The target is a KTSC domain-containing protein from Paenibacillus allorhizosphaerae, and the sequence here may be just one domain of it. The binding site combines a largely helical stretch with nearby strands and loops, and the binder is an antibody Fv.

Target sequence: MQMIPVSSANIHSIGYDQTLNKLYIQFHTGVTYIYFEVPSHVHVDLMRAGSIGGYHADFIKHNYRYQPA

Starting antibody: VH: QVQLVQSGGEVKKPGASVKVSCKASGYIVTKYSISWVRQAPGQGLEWMGWIFFLSGKTNYEQKFQGRVTMTTDTSTGTAYMELRSLTSDDTAVYYCARRAGDDTDADGAGFFAVWGQGTTVTVSS VL: DIQLTQSPDSLAVSLGERATINCKSSQSLYDSMTGQNDLAWYQQKPGQPPKLLIYWASNRVSGVPDRFSGSGSGTDFTLTISSLQAEDVAVYYCQQDYGSPLTFGGGTKVDIK

A model of the two together, with the target as the first chain:
């Protein structure tokens, strides 16, 4: 699974494991979080968003169980 | 330029419904959500929910569950908020707003950088 | 829900003097994922929509005069107008984006004394 750099004030890079439906988000703080049971269409929409940080706040942060990696 | 333009004010009777439009322009509308925030006369701001323009995915504040429907029309770049079973407590100015993005300051913050002009809805018997 | 309590409800300040507005959150707004405090300040003048002034507690939006500053962390936040101008007469709101639903403070009306 590859971490892809993104343009965002808070988020450094994003990875997605399509087989396990796990979304990986590395923040500029250096911390990476794993979000579980994230459908592939959510990952697609996140990568297409005009504000990746805004999308995370709206659709991911409060909607999926997560833990530090 | 990024712009949100709302429909005109409305006067409604209790029990009726209202549907407010918000036409978005100056950016790729399908890449963002639209939030709806209302403000009763002389009162503070109350978040009602948001809708992701492309997918139509919504999240409504619990208070409005069952009474509100938010929709989008991607062909016209227009978001809609419909509020049903109106009471006098629903008299307010209704705003649509967009989060900051890569075309504004505060990108990555979940705060509203772009606002519509507001739509006054008056509910009176 | 996260409650934001603003104080004072209203404030009268002489032109050129300092205005201080407080916002207290019912829980910490520090987001360990991002390292940011998820609090914003808005200015609203009569008949106008809110205008974003400050994001992440202390970051000024481009074009906002530098007499506006935000400070604080965790649960206690402050908006300061270092030298009040006539055009600063407005209602100011804090807003949190740490938890769902998004919530706003009750507002602080700033007037010229």
């Amino acid at each position: 699974m590859q971490m892809i750099p993104v343009s965002s004030a808070n988020i450094h890079s994003i990875g997605y494991d399509q087989t396990l439906n796990k979304l990986y988000i590395q923040f500029h703080t250096g911390v990476t979080y794993i979000y579980f049971e994230v459908p592939s269409h959510v990952h697609v929409d996140l990568m297409r968003a005009g504000s990746i940080g805004g999308y995370h706040a709206d659709f991911i942060k409060h909607n999926y169980r997560y833990q530090p990696a | 330029q990024v712009q949100l333009v709302q429909s005109g004010g409305e006067v409604k009777k209790p029990g009726a419904s209202v549907k407010v439009s918000c036409k978005a322009s100056g950016y790729i509308v399908t890449k963002y959500s639209i939030s709806w925030v209302r403000q009763a006369p002389g009162q503070g701001l109350e978040w009602m929910g948001w809708i992701f323009f492309l997918s139509g995915k919504t999240n409504y504040e619990q208070k409005f569950q069952g009474r509100v429907t938010m929709t989008t029309d991607t062909s016209t770049g227009t978001a809609y908020m419909e509020l049903r079973s109106l009471t006098s407590d629903d008299t307010a100015v209704y705003y649509c707003a967009r989060r900051a993005g890569d075309d504004t300051d505060a990108d990555g913050a979940g705060f509203f950088a772009v606002w519509g002009q507001g739509t006054t809805v008056t509910v009176s018997s | 829900d996260i409650q934001l309590t603003q104080s004072p409800d209203s404030l009268a300040v002489s032109l050129g003097e300092r205005a201080t507005i407080n916002c207290k959150s019912s829980q910490s707004l520090y987001d360990s994922m991002t390292g940011q405090n998820d609090l914003a300040w808005y200015q609203q003048k009569p008949g106008q929509p809110p205008k974003l002034l400050i994001y992440w507690a202390s970051n000024r939006v481009s074009g906002v005069p530098d007499r506006f500053s935000g400070s604080g962390s965790g649960t206690d936040f402050t908006l300061t107008i270092s030298s009040l101008q006539a055009e600063d007469v407005a209602v100011y709101y804090c807003q949190q984006d740490y938890g769902s639903p998004l919530t706003f403070g009750g507002g602080t009306k700033v007037d010229i004394k």

Every structure and outcome here is a model's prediction, untested by experiment. The prefixes H: and L: mark the antibody's heavy and light chains, each numbered sequentially, and unprefixed residues belong to the target. Each mutant is built on and compared with the parent, meaning the best design so far.

To begin with a basic question, what does H:Lys31Asp do to predicted affinity? It reduces it. In CDR-H1, the lysine rests against Ala49 and Gly50 in a target loop and forms a backbone hydrogen bond with Gly50. The mutant cannot be placed reliably on the target, so its contacts are unknown. A shorter, oppositely charged side chain may simply fit this spot poorly.

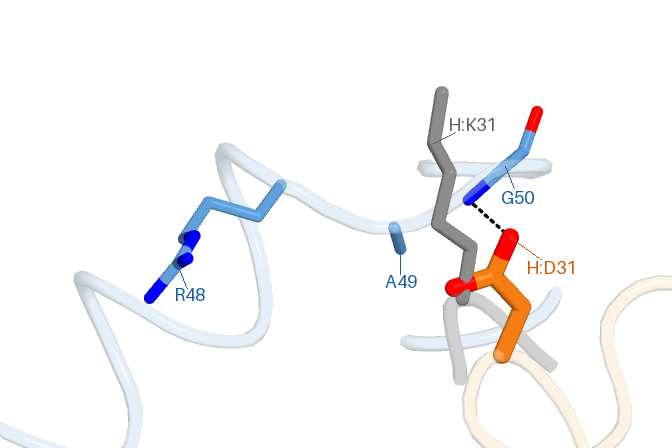
H:Lys31Asp beside Arg48, Ala49 and Gly50, with the old side chain gray, the new one orange and the target's residues blue. In every panel, a dashed line is a polar contact in that particular model; the description keeps to bonds found in a majority of the models.

Is predicted binding stronger or weaker with L:Tyr30Phe + L:Thr34Ser? Neither; it is about equal. Both lie in CDR-L1, where L:30 has no lasting contact with either ring. L:Thr34 packs against Asn10 and Phe27, whereas serine, a methyl group smaller, only grazes them and Thr29. That packing seems to contribute little.

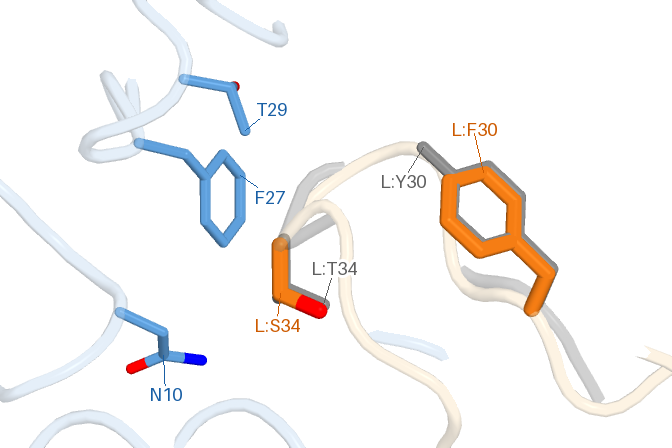
L:Tyr30Phe + L:Thr34Ser, shown with Asn10, Phe27 and Thr29.

Would swapping the parent for H:Gly101Tyr + L:Asp31Gly improve modelled binding? No, it is a sideways move. The CDR-H3 glycine skims Gly50 and Ser51, and tyrosine finds no stable partner. In CDR-L1, glycine gives up the aspartate's salt bridge to Lys61. Backbone hydrogen bonds from H:Ala100 to Ser51 and H:Gly108 to Asn10 also vanish, while H:Asp107 gains a bond to Ser8. The contacts do not explain why these losses cost so little.

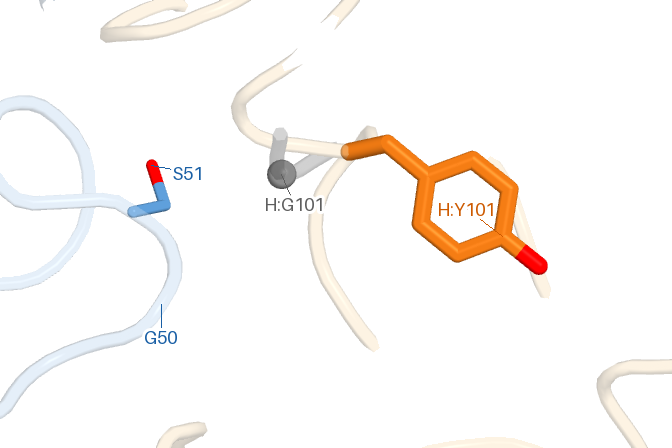
H:Gly101Tyr near Gly50 and Ser51.

What verdict would you give H:Trp50Glu + H:Asp102Phe? Neutral; predicted binding is flat. Glutamate keeps the CDR-H2 tryptophan's packing on Asp58 and Phe59, but brings a negative charge close to Asp58. At H:102 in CDR-H3, a backbone hydrogen bond with Gly50 gives way to packing on that residue. Gains and losses may cancel, though we cannot separate them.

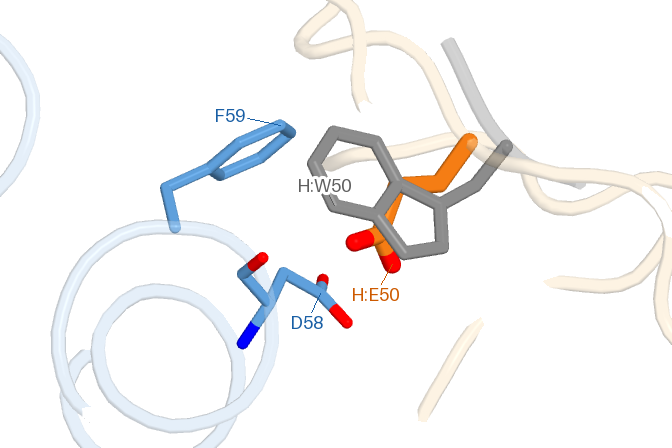
H:Trp50Glu next to Asp58 and Phe59.

Does L:Thr34Tyr + L:Gly35Arg do anything to predicted binding? Not really. Tyrosine keeps the packing on Asn10 and Phe27 and adds a hydrogen bond to His56, while arginine lies against Thr29, which glycine hardly reached. This part of CDR-L1 apparently accepts larger side chains without rewarding them.

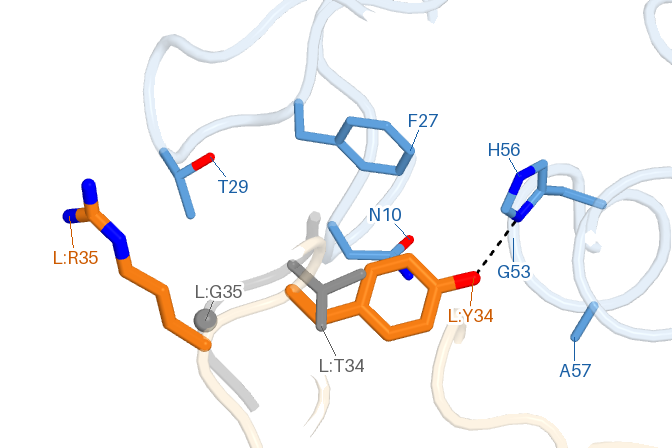
L:Thr34Tyr + L:Gly35Arg among Asn10, Phe27, Thr29 and His56.

Does L:Asp31Asn favour or disfavour binding in the model? It does neither. The neutral amide loses the salt bridge and only brushes Lys61, while H:Trp50 picks up a hydrogen bond to the Asp58 backbone. As with glycine here, the salt bridge looks dispensable, perhaps because L:Asp38 also pairs with Lys61 in the parent.

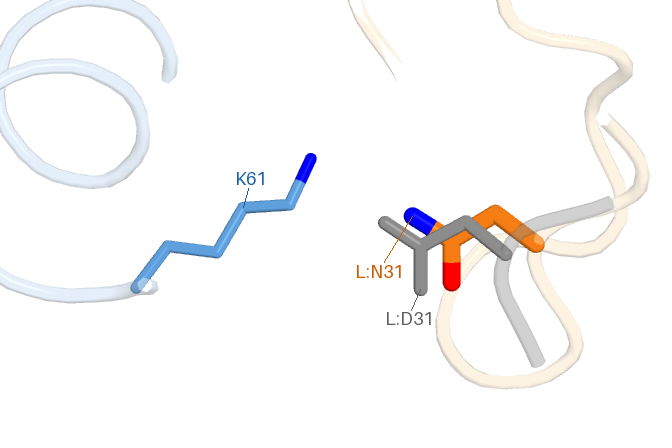
L:Asp31Asn beside Lys61.

What does H:Trp50Gln do to predicted affinity? It raises it. Glutamine still packs on Asp58 and Phe59, and adds a hydrogen bond to the Asp58 backbone. In CDR-H3, H:Asp102 now packs on Gly50 and H:Asp107 on Ser51. A slim, neutral amide plausibly fits here better than a bulky indole, and it avoids glutamate's repulsion. This mutant becomes the parent.

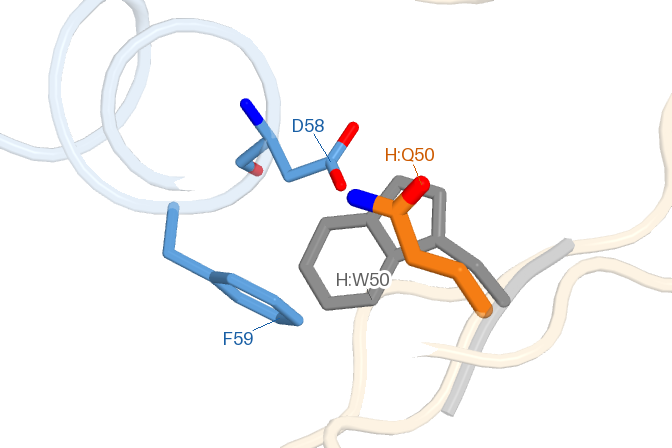
H:Trp50Gln against Asp58 and Phe59.

Stronger or weaker: what is the prediction for L:Gln36Lys? Stronger. The CDR-L1 glutamine scarcely meets Asn10, whereas the longer lysine donates a hydrogen bond to it. H:Asp107 loses its bond and packing with Ser51, so the new hold on Asn10 may be worth more. The lysine is carried forward.

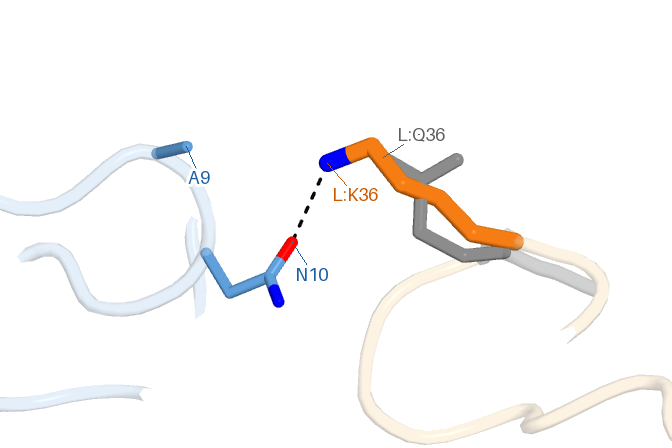
L:Gln36Lys near Ala9 and Asn10.

Would going back with H:Gln50Trp improve modelled binding? No, it is a setback. Tryptophan packs on Asp58 and Phe59 but lacks glutamine's bond to the Asp58 backbone. CDR-H3 gains hydrogen bonds to Ser51 and Asn10, yet these evidently do not compensate. Glutamine is thus preferred with or without L:Lys36.

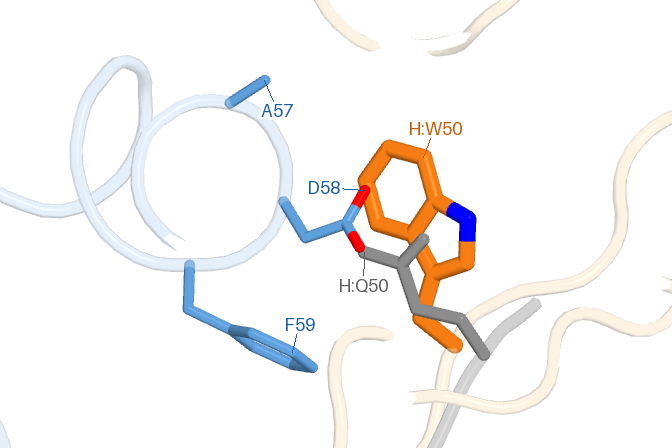
H:Gln50Trp with Ala57, Asp58 and Phe59.

How would you judge H:Phe52Leu? Unfavourable; predicted binding goes down. This CDR-H2 ring nestles against Asp45, Ala49, Tyr55 and Phe59, while leucine reaches only Tyr55 and Phe59. H:Ser55 also loses its hydrogen bond to Asp45. New bonds to Ser51, Asn10 and Ala9 do not rescue the mutant, which suggests that filling this patch matters more.

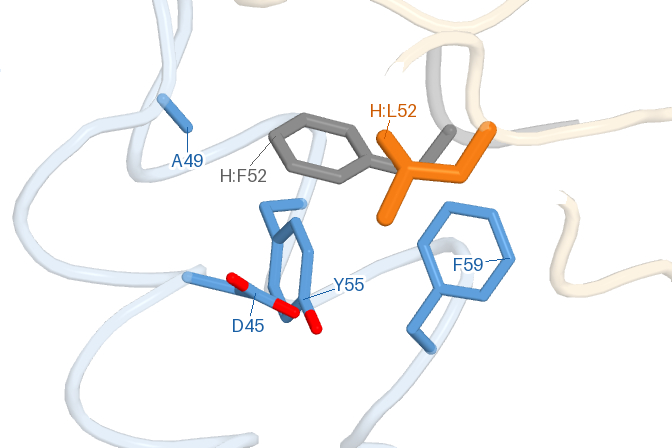
H:Phe52Leu amid Asp45, Ala49, Tyr55 and Phe59.

Does H:Phe52Ile change predicted binding at all? Yes, it weakens it. Isoleucine likewise keeps Tyr55 and Phe59 but misses Asp45 and Ala49. Hydrogen bonds disappear from H:Ser55 to Asp45, H:Gln50 to Asp58 and L:Tyr98 to Lys61. Being hydrophobic seems insufficient without the reach of a broad, flat ring.

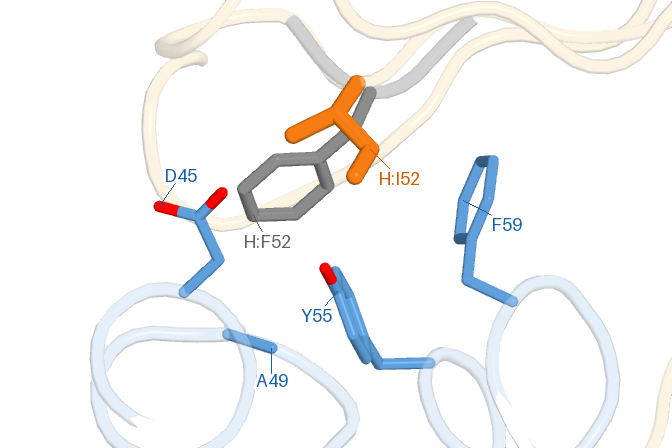
H:Phe52Ile with Asp45, Ala49, Tyr55 and Phe59.

Does H:Phe52Lys help or hinder binding in the model? It hinders it, by a large margin. Lysine also contacts only Tyr55 and Phe59, with no salt bridge to Asp45. H:Gln50 and H:Asn59 come away from Phe59, and H:Ser55 loses its bond to Asp45, though H:Asp107 regains Ser51. An unpaired charge against aromatic rings probably adds to the cost of the lost phenylalanine.

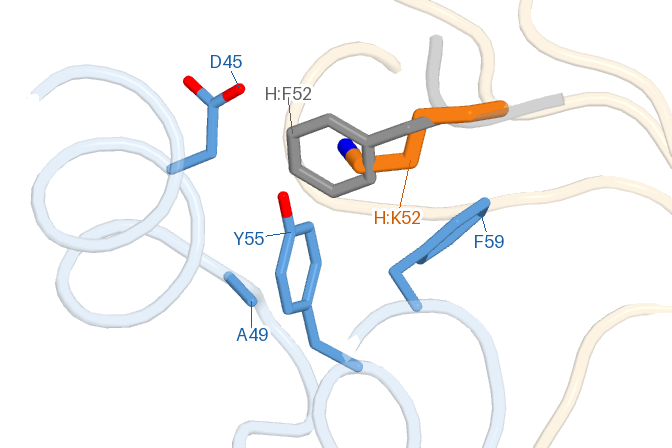
H:Phe52Lys facing Asp45, Ala49, Tyr55 and Phe59.

What happens to predicted affinity with H:Ser33Asn? It falls. In this parent, the CDR-H1 serine only lightly touches Asp58 and Phe59, whereas asparagine hydrogen-bonds to the former and packs on the latter. However, L:Asp97 now sits near the like charge of Asp58. That repulsion, or crowding by the larger side chain, may outweigh the added contacts.

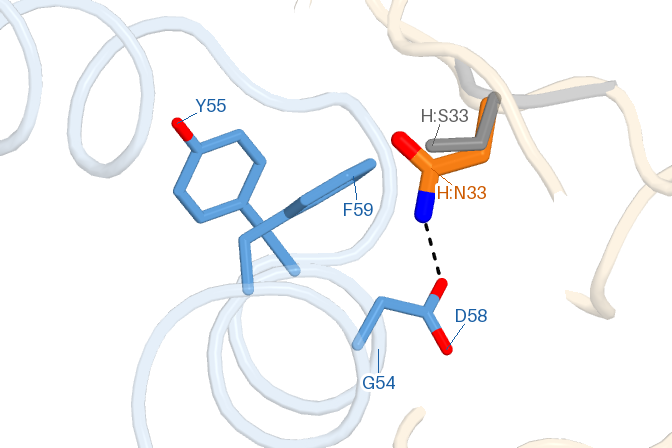
H:Ser33Asn near Gly54, Tyr55, Asp58 and Phe59.

Is H:Ser55Gln + H:Asn59Gly expected to bind more strongly or more weakly? More weakly. At H:55, glutamine merely packs on Asp45 where serine made a hydrogen bond. At H:59, glycine loses asparagine's bond to the Asp58 backbone and most of its contact with Phe59. Either loss in CDR-H2 could be responsible.

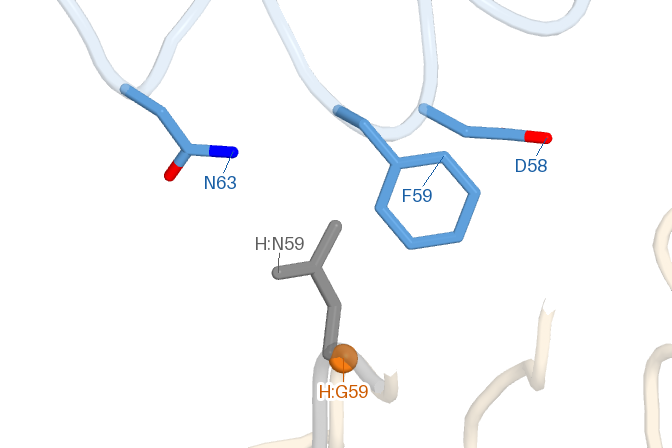
H:Asn59Gly beside Asp58, Phe59 and Asn63.

Would trading the parent for H:Leu54Phe + H:Lys57Leu improve predicted binding? Yes, it is an improvement. Within CDR-H2, phenylalanine packs on Arg48, which the old leucine hardly touched, and leucine at H:57 takes over lysine's packing on Phe59. H:Thr30 also gains a hydrogen bond to Arg48. Aromatic rings pair well with arginine, and leucine offers Phe59 an uncharged neighbour, so either replacement could help. Both pass into the new parent.

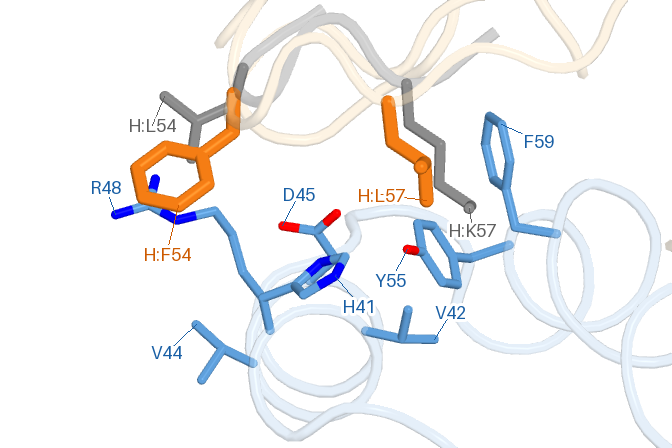
H:Leu54Phe + H:Lys57Leu, with Asp45, Arg48, Tyr55 and Phe59 among the surrounding residues.

What is your verdict on L:Ser32Asp? Neutral; computed binding stays level. The CDR-L1 serine grazes Thr29 and Tyr33, and aspartate grazes only Thr29, so the position looks peripheral here. The bond from H:Thr30 to Arg48 disappears without evident cost, suggesting that it is not essential.

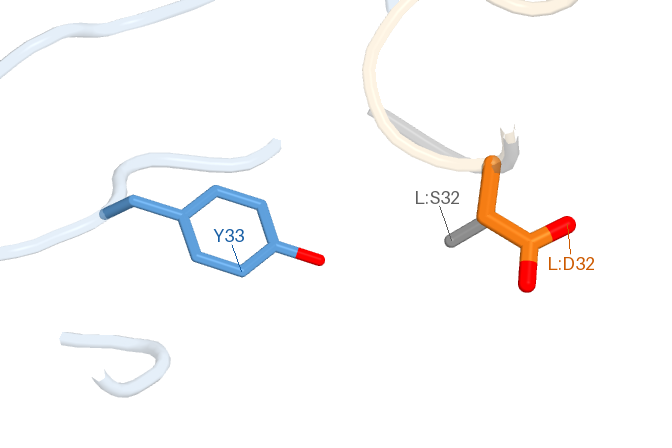
L:Ser32Asp near Tyr33.

Does H:Ile51Tyr + H:Phe54Leu affect predicted binding? Yes, it weakens it. Tyrosine loses isoleucine's faint contact with Phe59, and leucine packs on Asp45 instead of Arg48. The bonds from H:Thr30 to Arg48 and H:Gln50 to Asp58 go, H:Phe52 leaves Ala49, and L:Asp97 approaches Asp58, although H:Gly108 gains bonds to Asn10 and Ser51. This fits a useful role for H:Phe54, but the tyrosine could equally be disturbing CDR-H2.

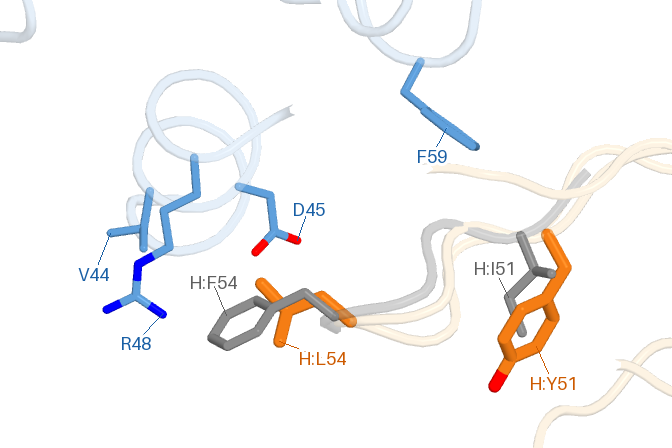
H:Ile51Tyr + H:Phe54Leu around Val44, Asp45, Arg48 and Phe59.

The best design overall carries H:Trp50Gln + H:Leu54Phe + H:Lys57Leu + L:Gln36Lys. It is predicted to bind far better than the starting antibody, with a confidently modelled interface.

Final antibody: VH: QVQLVQSGGEVKKPGASVKVSCKASGYIVTKYSISWVRQAPGQGLEWMGQIFFFSGLTNYEQKFQGRVTMTTDTSTGTAYMELRSLTSDDTAVYYCARRAGDDTDADGAGFFAVWGQGTTVTVSS VL: DIQLTQSPDSLAVSLGERATINCKSSQSLYDSMTGKNDLAWYQQKPGQPPKLLIYWASNRVSGVPDRFSGSGSGTDFTLTISSLQAEDVAVYYCQQDYGSPLTFGGGTKVDIK

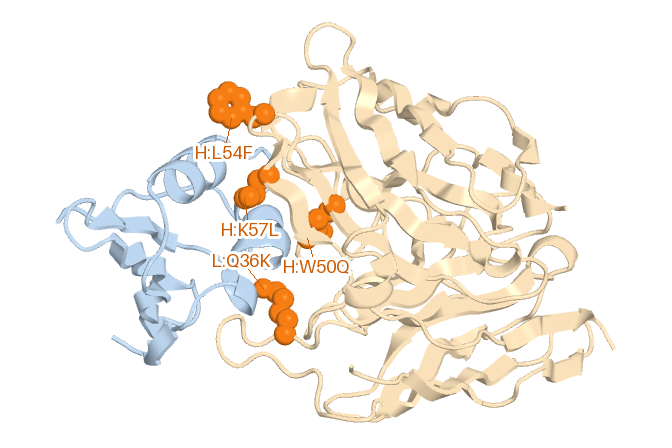
The whole final complex, with the target pale blue, the binder pale orange and side chains that differ from the start as orange spheres.

So what does this target want from a binder? The predictions favour a close fit of CDR-H2 to the face running from Asp45 to Phe59. That means phenylalanine at H:52 to span Asp45, Ala49, Tyr55 and Phe59, and neutral glutamine at H:50 to bond with the Asp58 backbone. On evidence from paired replacements, they also favour H:Phe54 against Arg48 with H:Leu57 against Phe59, and keeping the short polar H:Ser55 and H:Asn59 as hydrogen-bonding partners.

Around this core, the predictions favour a small serine at H:33, lysine at H:31 beside Gly50, and lysine at L:36 to reach Asn10. The salt bridge from H:Arg99 to Asp58 and the packing of L:Met33 on Phe27, Tyr33 and Tyr66 appear in both the starting and final models, though neither residue is varied. The positions tried from L:30 to L:35 are tolerant but bring no gain.

The predictions disfavour aliphatic side chains and especially lysine at H:52, tryptophan at H:50, aspartate at H:31 and asparagine at H:33. They also caution against chasing extra hydrogen bonds from CDR-H3, which repeatedly fail to make up for a poorer fit in CDR-H2.